Student: The target is a PepSY domain-containing protein from Rhizobiaceae, and the binder is a nanobody. Here are the two sequences.
Target: MPATRILASGAMLAALASPALADEINMTPAITKTLTAAIRANDFECPVAKMAWTKEPTARGSIFKVRCGPDDGTGDVFVFAYRVTLTPSERLIVEEWE
Starting design: QVQLVESGGGLVQTGGSLRLSCAASGRTGHPYIAGWFRQAPGKEREFVSSIRVSDGRTFYANSVKGRFTISRDNAKNTVYLQMNSLKAEDTAVYYCAAAQLYLKDPRFTEFYNYWGQGTQVTVSS

The two are predicted to dock like this:
Amino acid sequence: MPATRILASGAMLAALASPALADEINMTPAITKTLTAAIRANDFECPVAKMAWTKEPTARGSIFKVRCGPDDGTGDVFVFAYRVTLTPSERLIVEEWE
Amino acid sequence: QVQLVESGGGLVQTGGSLRLSCAASGRTGHPYIAGWFRQAPGKEREFVSSIRVSDGRTFYANSVKGRFTISRDNAKNTVYLQMNSLKAEDTAVYYCAAAQLYLKDPRFTEFYNYWGQGTQVTVSS
């Protein structure tokens, strides 16, 4: 069975219209591996990072919204997301989104 | 979509100088680092130089250190590569690149998720 699908397809279309200047990033294998490893190292559920969007940076660093999904080669993502912050000291801080 | 457009390539004699520019166009994300790679015919794409956007820290490949200088004009969202004392081995297509997630080594191409189309630099004797 494929993994859980995102229910709100309009959310993906609305990402470009977000007042926070959110942009979907071009995921490379290295970015996928890095985000997946960081999220899992913080004891969060992430078989594989599938999608990420940049958000407005803050003094704490560059902020990414990340959705993980099953490691099944599909585009399916879970309904929850994570906040990953790349700090000026080049560390990744992972929190639940919200 | 982020698009990077290089300019400033061309033909130059050994010992000469050339300045490359890389301008971001369209709506852009917030790159953490921007820089330059190059690829000569039959060779792997290699790192040349990069600059961290937040604080201006610069990085150089050993082969260009002391001869090339990277800089950024934040107001114009443009990165420059000043190339001095050019040598035949500097002949390549030069690519502008940007990374939104940089953690360790700016030489790893896999973290650069936006690339320009390239500009030819040819150094002749």
How does the starting design sit on the target?

Tutor: That can't be said with any confidence: the modelled complex gives no placement we can trust, so no contact can be named yet. Both the structures and the direction of every binding change here are computer predictions, and no measurement has confirmed them. Residue numbers simply count along each chain, so they won't match standard antibody numbering. The starting design is our first baseline.

Student: Trial 1 is Y to D at position 32, in CDR1. What does it do?

Tutor: It scores below the baseline, so Y32 stays. Neither version has a trustworthy placement, so contacts can't explain the result. What we do know is the chemistry: the change trades a large aromatic side chain for a small, negatively charged one.

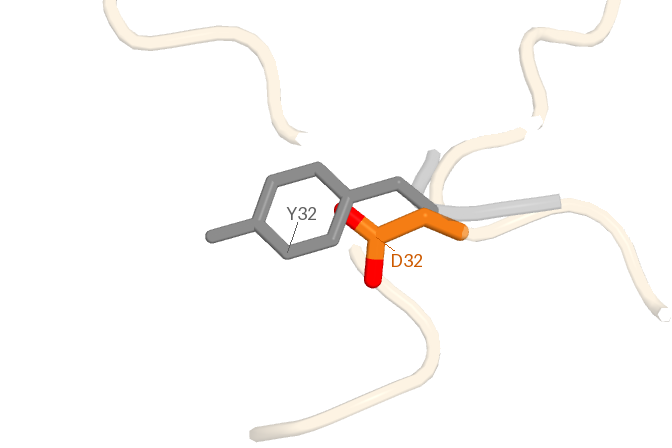
Y32D, with the old side chain in gray and the new one in orange (target residues, where drawn, are blue), the old binder being laid onto the new pose; no target residue is close enough to be drawn. Only one of the repeated predictions is pictured each time, with dashes for its possible hydrogen bonds; a bond that most other predictions lack is treated as absent in the text.

Student: Trial 2 goes to CDR3, with K to G at position 104. Does losing that side chain matter?

Tutor: The variant is a better predicted binder, and G104 enters the baseline. The contacts don't say why, since K104 had no reliable placement and G104 has no lasting contact with the target. Perhaps a long, positively charged side chain was simply unwelcome here, but that is only an inference.

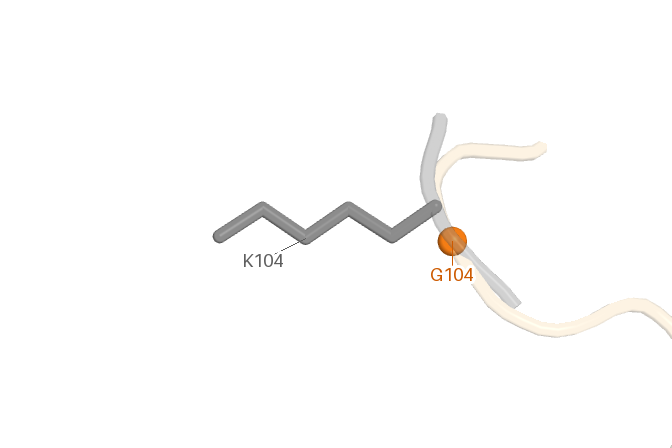
K104G in CDR3, with no target residue close enough to be drawn.

Student: Trial 3 returns to position 32, this time Y to F. That removes only a hydroxyl group.

Tutor: It is predicted to bind worse than the baseline, so Y32 stays again. In the baseline, Y32 rests against the target's L86 and hydrogen-bonds to its E90. F32 keeps L86 and leans on E90, but it cannot make that hydrogen bond. Elsewhere, G29 loses a backbone hydrogen bond to the target's D23, and F111 loses its contact with T34. Losing polar links without gaining new ones may be part of the reason.

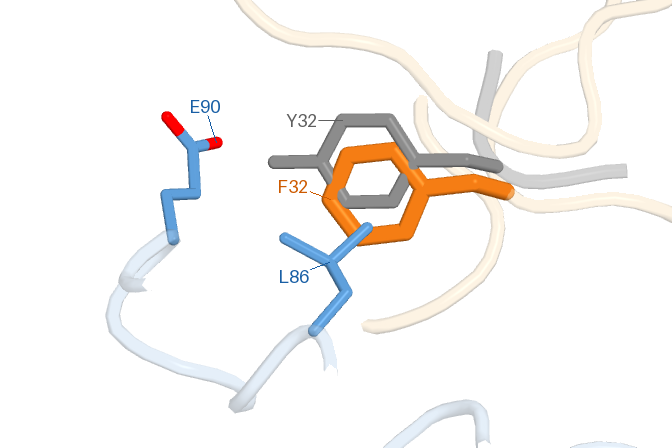
Y32F beside the target's L86 and E90.

Student: Trial 4 is L to V at position 101, in CDR3. Both are hydrophobic, so what is at stake?

Tutor: Size, most likely. The variant scores far below the baseline, and L101 is kept. L101 nestles among the target's I31, L35, F64 and L86, a greasy patch. With V101 the model no longer offers a dependable placement. Valine is smaller, so it may fill that patch less well.

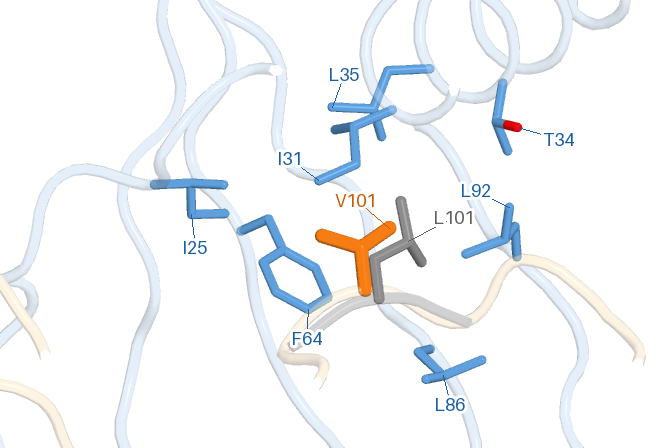
L101V near the target's I25, I31, T34, L35, F64, L86 and L92.

Student: Trial 5 is Y to W at position 112, also in CDR3. One aromatic replaces another.

Tutor: This is a much poorer predicted binder, and Y112 remains. Y112 only grazes the target's T28, and the W112 complex has no reliable placement, so the contacts don't account for so large a drop. Tryptophan is bulkier, which may disturb the loop.

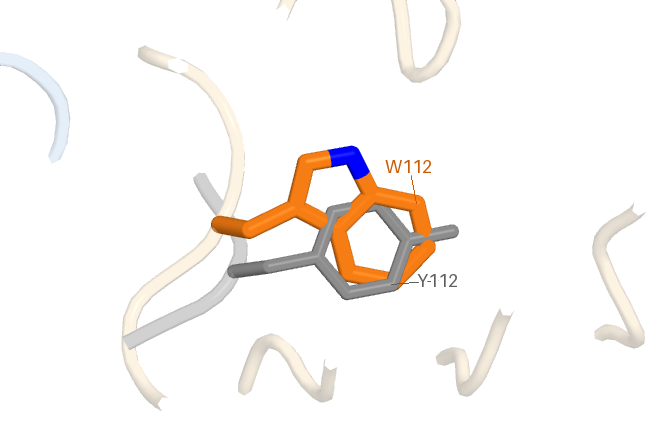
Y112W, with no target residue close enough to be drawn.

Student: Trial 6 makes two changes at once in CDR3: L to K at position 101 and L to R at position 103.

Tutor: The pair is predicted to bind far worse, so both leucines stay. L101 sits against the target's I31, L35, F64 and L86, while L103 lies along E90 and L92. The double variant has no trustworthy placement. Positive charges probably suit such a hydrophobic area badly, though the trial can't show which change does more harm.

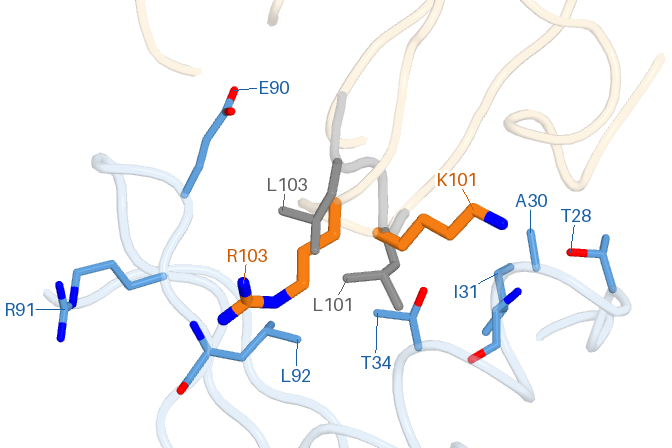
L101K and L103R, laid onto the earlier design's pose, near the target's T28, A30, I31, T34, E90, R91 and L92.

Student: Trial 7 is Q to Y at position 100, next to L101. What was Q100 doing?

Tutor: First the result: the variant lands far below the baseline, and Q100 is retained. Q100 lies against the target's I25, T54 and F64. Y100 leaves the model without a clear placement. A larger aromatic ring may not fit where glutamine does.

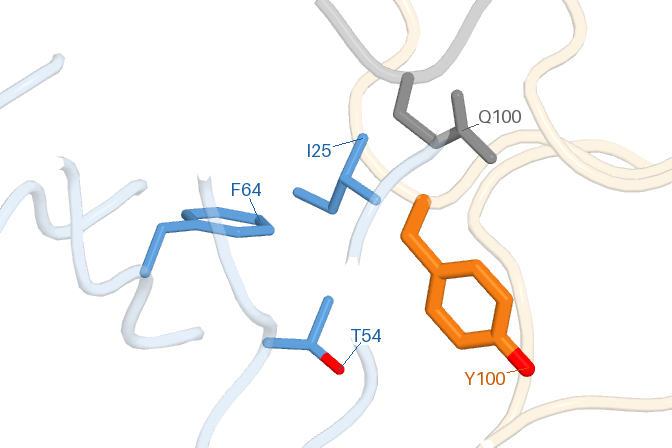
Q100Y near the target's I25, T54 and F64.

Student: Trial 8 is F to L at position 111, towards the end of CDR3.

Tutor: It is a poorer predicted binder, so F111 stays. F111 covers the target's A30, I31 and T34, whereas L111 holds no lasting contact. L103 gains a contact with L86, but G29's backbone hydrogen bond to D23 disappears. Leucine is smaller and has no aromatic ring, so it probably covers this surface less well.

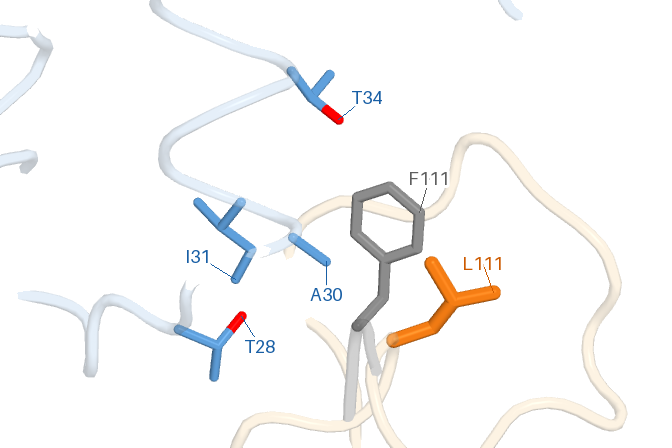
F111L near the target's T28, A30, I31 and T34.

Student: Trial 9 tries position 32 once more, now Y to I. That gives up the aromatic ring as well as the hydroxyl.

Tutor: The variant scores above the baseline, and I32 is carried forward. Y32's contact with L86 and its hydrogen bond to E90 both go, and I32 settles against the target's P57 instead. Meanwhile H30 gains hydrogen bonds to D23 and to the backbone of L21, and also rests against D23. L101 loses L86, and E110 loses a backbone hydrogen bond to the target's T28. The new H30 contacts may outweigh what is lost, and a nonpolar side chain suits P57.

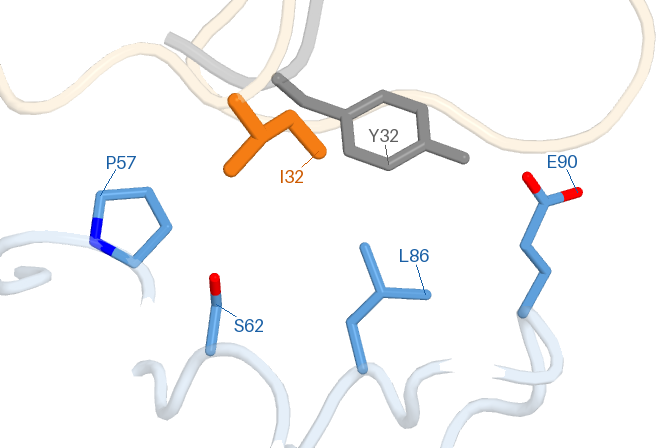
Y32I near the target's P57, S62, L86 and E90.

Student: Trial 10 is P to K at position 31, between H30 and I32 in CDR1.

Tutor: It is predicted to bind far worse than the new baseline, and P31 stays. P31 makes only slight contact with the target's P57, and K31 comes with no reliable placement. The contacts therefore explain little. A long, charged side chain may simply be out of place beside a nonpolar proline.

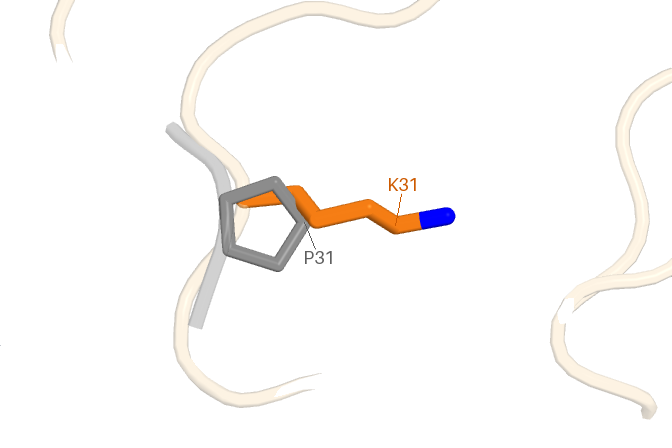
P31K in CDR1, with no target residue close enough to be drawn.

Student: Trial 11 is G to S at position 29, the smallest of additions.

Tutor: Even so, it scores below the baseline, and G29 stays. G29's backbone hydrogen bond to D23 is lost, and S29 has no lasting contact of its own. The binder's T28 gains a hydrogen bond to D23, L101 regains L86, and E110 regains its backbone hydrogen bond to the target's T28. Against that, H30 loses hydrogen bonds to E56 and to the backbone of L21, and Q100 loses one to the backbone of E24. Even a small side chain may crowd this spot.

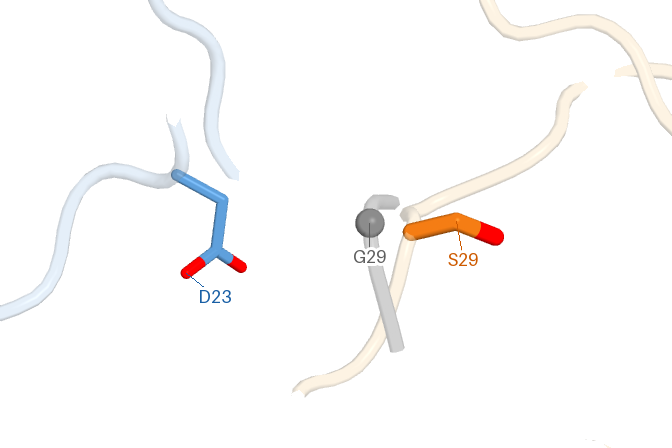
G29S near the target's D23.

Student: Trial 12 is L to P at position 103.

Tutor: The result is a poorer predicted binder, so L103 is kept. L103 touches the target's T34, E90 and L92, while P103 holds on to T34 alone. Proline is more compact than leucine and probably reaches less of this surface.

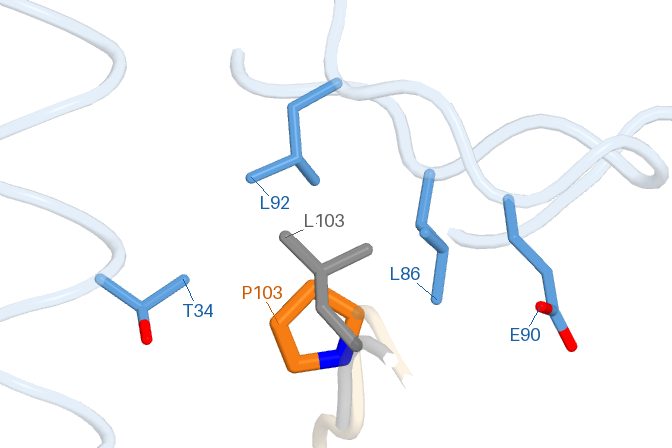
L103P near the target's T34, L86, E90 and L92.

Student: Trial 13 pairs H to S at position 30 in CDR1 with F to Y at position 111 in CDR3.

Tutor: Together they are predicted to bind better, and both join the baseline. H30 has a broad set of contacts: hydrogen bonds involving L21, D23 and E56, and packing against D23, T54, K55 and E56. S30 makes fewer, keeping hydrogen bonds to D23 and to the backbone of E56 and resting against D23 and K55. Y111 stays against A30 and adds a hydrogen bond to T34, which phenylalanine cannot do. Some contacts of R27, G29 and E110 are lost. The new hydroxyl may help, but the trial can't divide the credit.

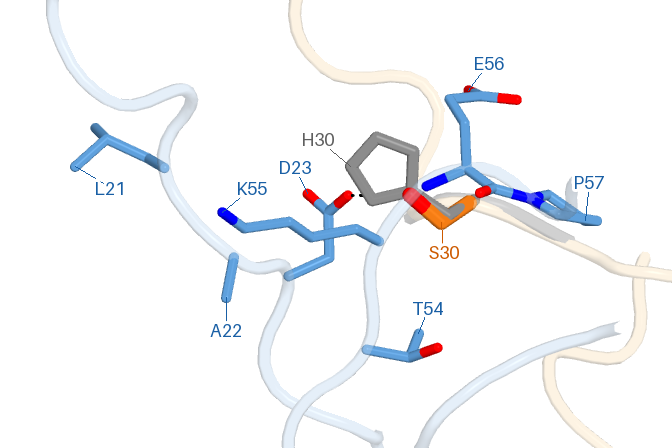
H30S near the target's L21, A22, D23, T54, K55, E56 and P57.

Student: Trial 14 is S to D at position 30, together with E to I at position 110 in CDR3.

Tutor: This pair scores far below the baseline, so S30 and E110 stay. S30 has the D23, K55 and E56 contacts just described, while E110 only brushes the target's T28 and A30. Neither new residue has a dependable placement. A negative charge at position 30 would face the acidic D23 and E56, a likely source of repulsion, but the E110 change could contribute too.

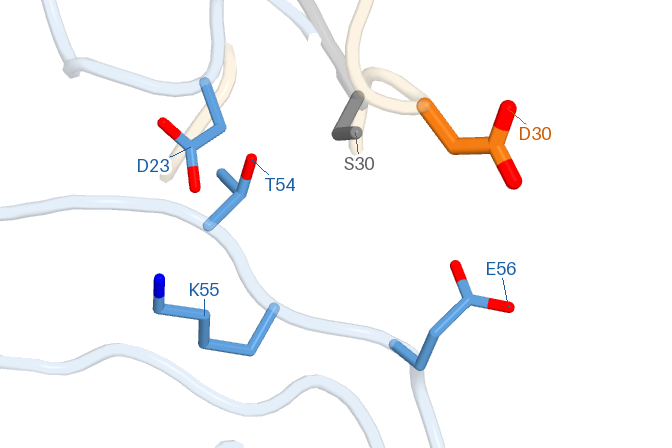
S30D near the target's D23, T54, K55 and E56.

Student: Trial 15 changes position 30 alone, S to L.

Tutor: It is a much poorer predicted binder, and S30 stays. L30 gives up S30's hydrogen bonds and its contacts with D23 and K55, and merely skims P57. R27 loses its salt bridge with D23 and its hydrogen bond to the backbone of A22. I32 swaps P57 for L86, and the binder's T28 gains a hydrogen bond to D23. Leucine can't hydrogen-bond through its side chain, which fits poorly with this polar neighborhood.

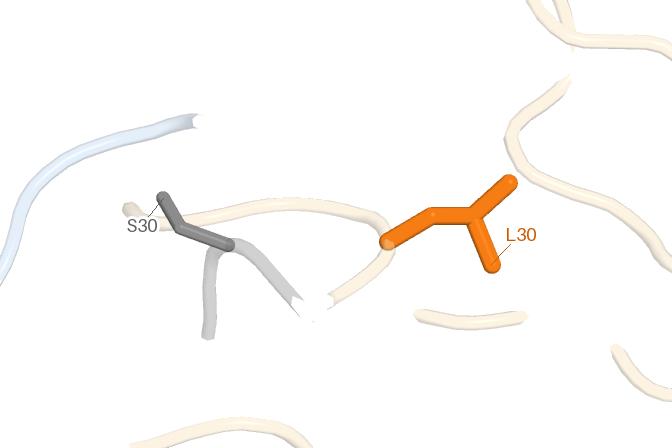
S30L, with the old binder laid onto the new pose; no target residue is close enough to be drawn.

Student: Trial 16 is G to L at position 29.

Tutor: The prediction is far worse binding, so G29 remains. Both G29 and L29 make only slight contact with the target's D23 and T54, and the one listed loss is I32's contact with P57. That hardly explains so large a drop. The added bulk may be what this tight spot can't take.

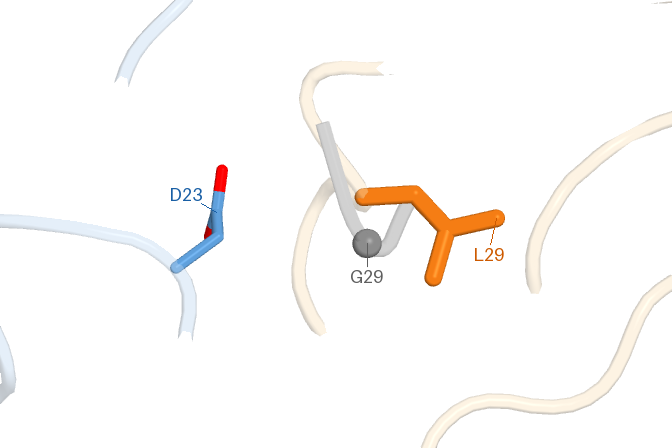
G29L near the target's D23.

Student: Trial 17 changes both leucines again: L to F at position 101 and L to I at position 103.

Tutor: The double variant scores far below the baseline, and both leucines stay. Yet F101 keeps I31, T34, L35 and F64 and adds L92, while I103 trades T34 for L86 and E90 and keeps L92. The losses are in CDR1: S30 lets go of D23, and R27 loses its hydrogen bond to the backbone of A22. Perhaps the altered shapes fit the patch at the expense of the CDR1 contacts, though the two changes can't be separated.

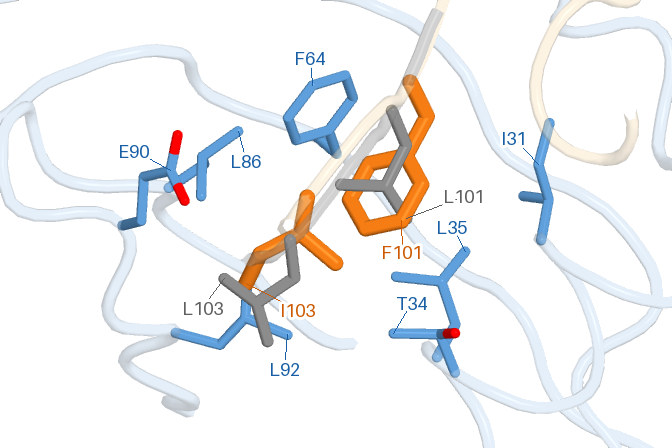
L101F and L103I near the target's I31, T34, L35, F64, L86, E90 and L92.

Student: Trial 18 is Y to H at position 111.

Tutor: It is predicted to bind far worse, so Y111 stays. H111 loses the hydrogen bond to T34 and only lightly meets A30. The whole pose shifts: I32 and L101 gain L86, but S30 loses D23 and R27 loses the backbone of A22. Histidine's smaller, more polar ring may be a weaker anchor here.

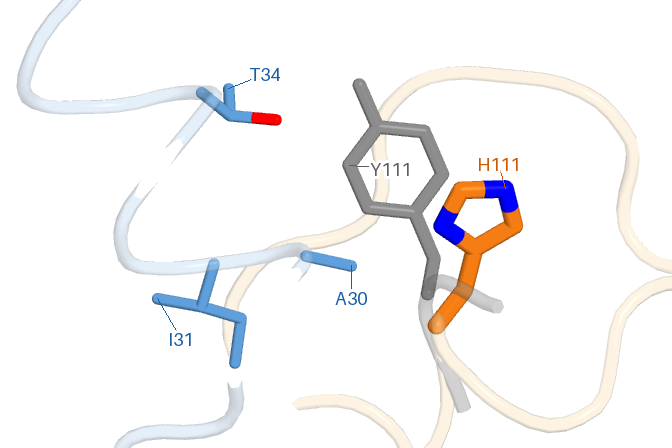
Y111H near the target's A30, I31 and T34.

Student: Trial 19 pairs T to I at position 28 with S to V at position 30, both in CDR1.

Tutor: The pair is a far poorer predicted binder, so T28 and S30 stay. The binder's T28 hydrogen-bonds to E56, but I28 only grazes D23. V30 gives up S30's polar contacts and lies against P57. I32 loses P57, and R27 and Q100 lose hydrogen bonds to the target's backbone. Two nonpolar side chains can't replace those polar links, though neither change is isolated.

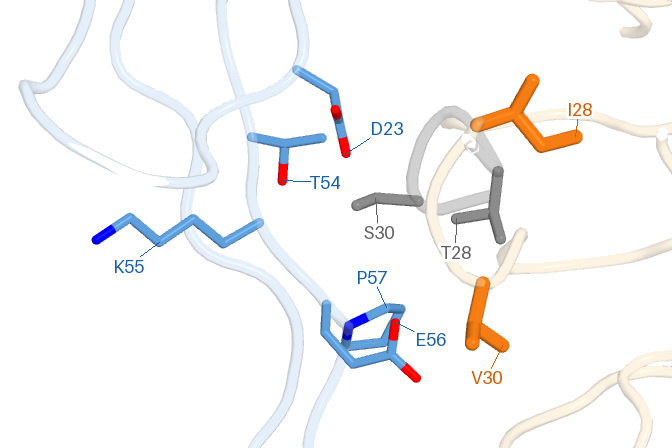
S30V and T28I near the target's D23, T54, K55, E56 and P57.

Student: So which design is the overall best?

Tutor: The baseline from trial 13, which carries G104, I32, S30 and Y111. It scores far above the starting design, and its modelled interface is a confident one.
Final design: QVQLVESGGGLVQTGGSLRLSCAASGRTGSPIIAGWFRQAPGKEREFVSSIRVSDGRTFYANSVKGRFTISRDNAKNTVYLQMNSLKAEDTAVYYCAAAQLYLGDPRFTEYYNYWGQGTQVTVSS

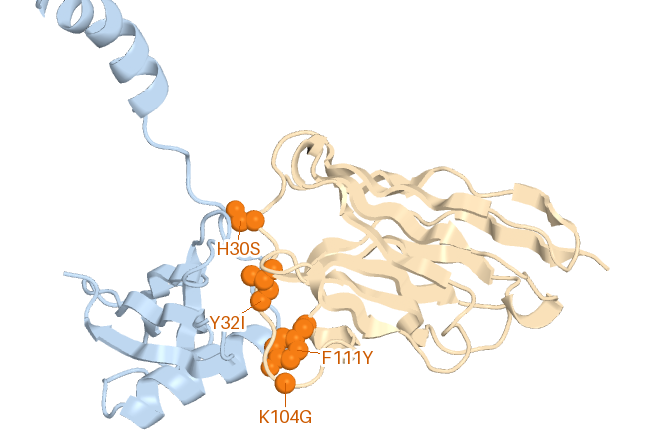
The whole final complex, with the target in pale blue, the binder in pale orange, and the side chains that differ from the start as orange spheres.

Student: What does this target want from a binder?

Tutor: The predictions favor a greasy center with polar contacts around it. In CDR3, L101 fills the patch formed by I31, T34, L35 and F64, and L103 covers T34 and L92. Leucine is the best choice tried at both. Valine at 101 and proline at 103 each fall short alone, while the charged pair and the F101 and I103 pair fail as pairs. Position 111 favors an aromatic ring over leucine, and tyrosine, which can also reach T34, over histidine. Q100 is worth keeping, since tyrosine does badly there.

In CDR1, position 30 favors a small polar side chain near D23, K55 and E56. Leucine fails there on its own, and aspartate and valine fail in pairs. Position 29 favors glycine, with serine worse and leucine far worse. At position 32, isoleucine against P57 does best, although the reason is less certain. P31 and Y112 also seem best left alone, even though they touch the target only slightly. G104 helps without any contact to explain it.

The model also shows R27 and R52 in salt bridges with D23 and E90, Y102 hydrogen-bonded to E90, and N113 hydrogen-bonded to N26. No trial changes these, so their importance is only expected. The things to avoid are charge in the greasy patch, extra bulk at position 29, and nonpolar side chains where CDR1 meets D23 and E56.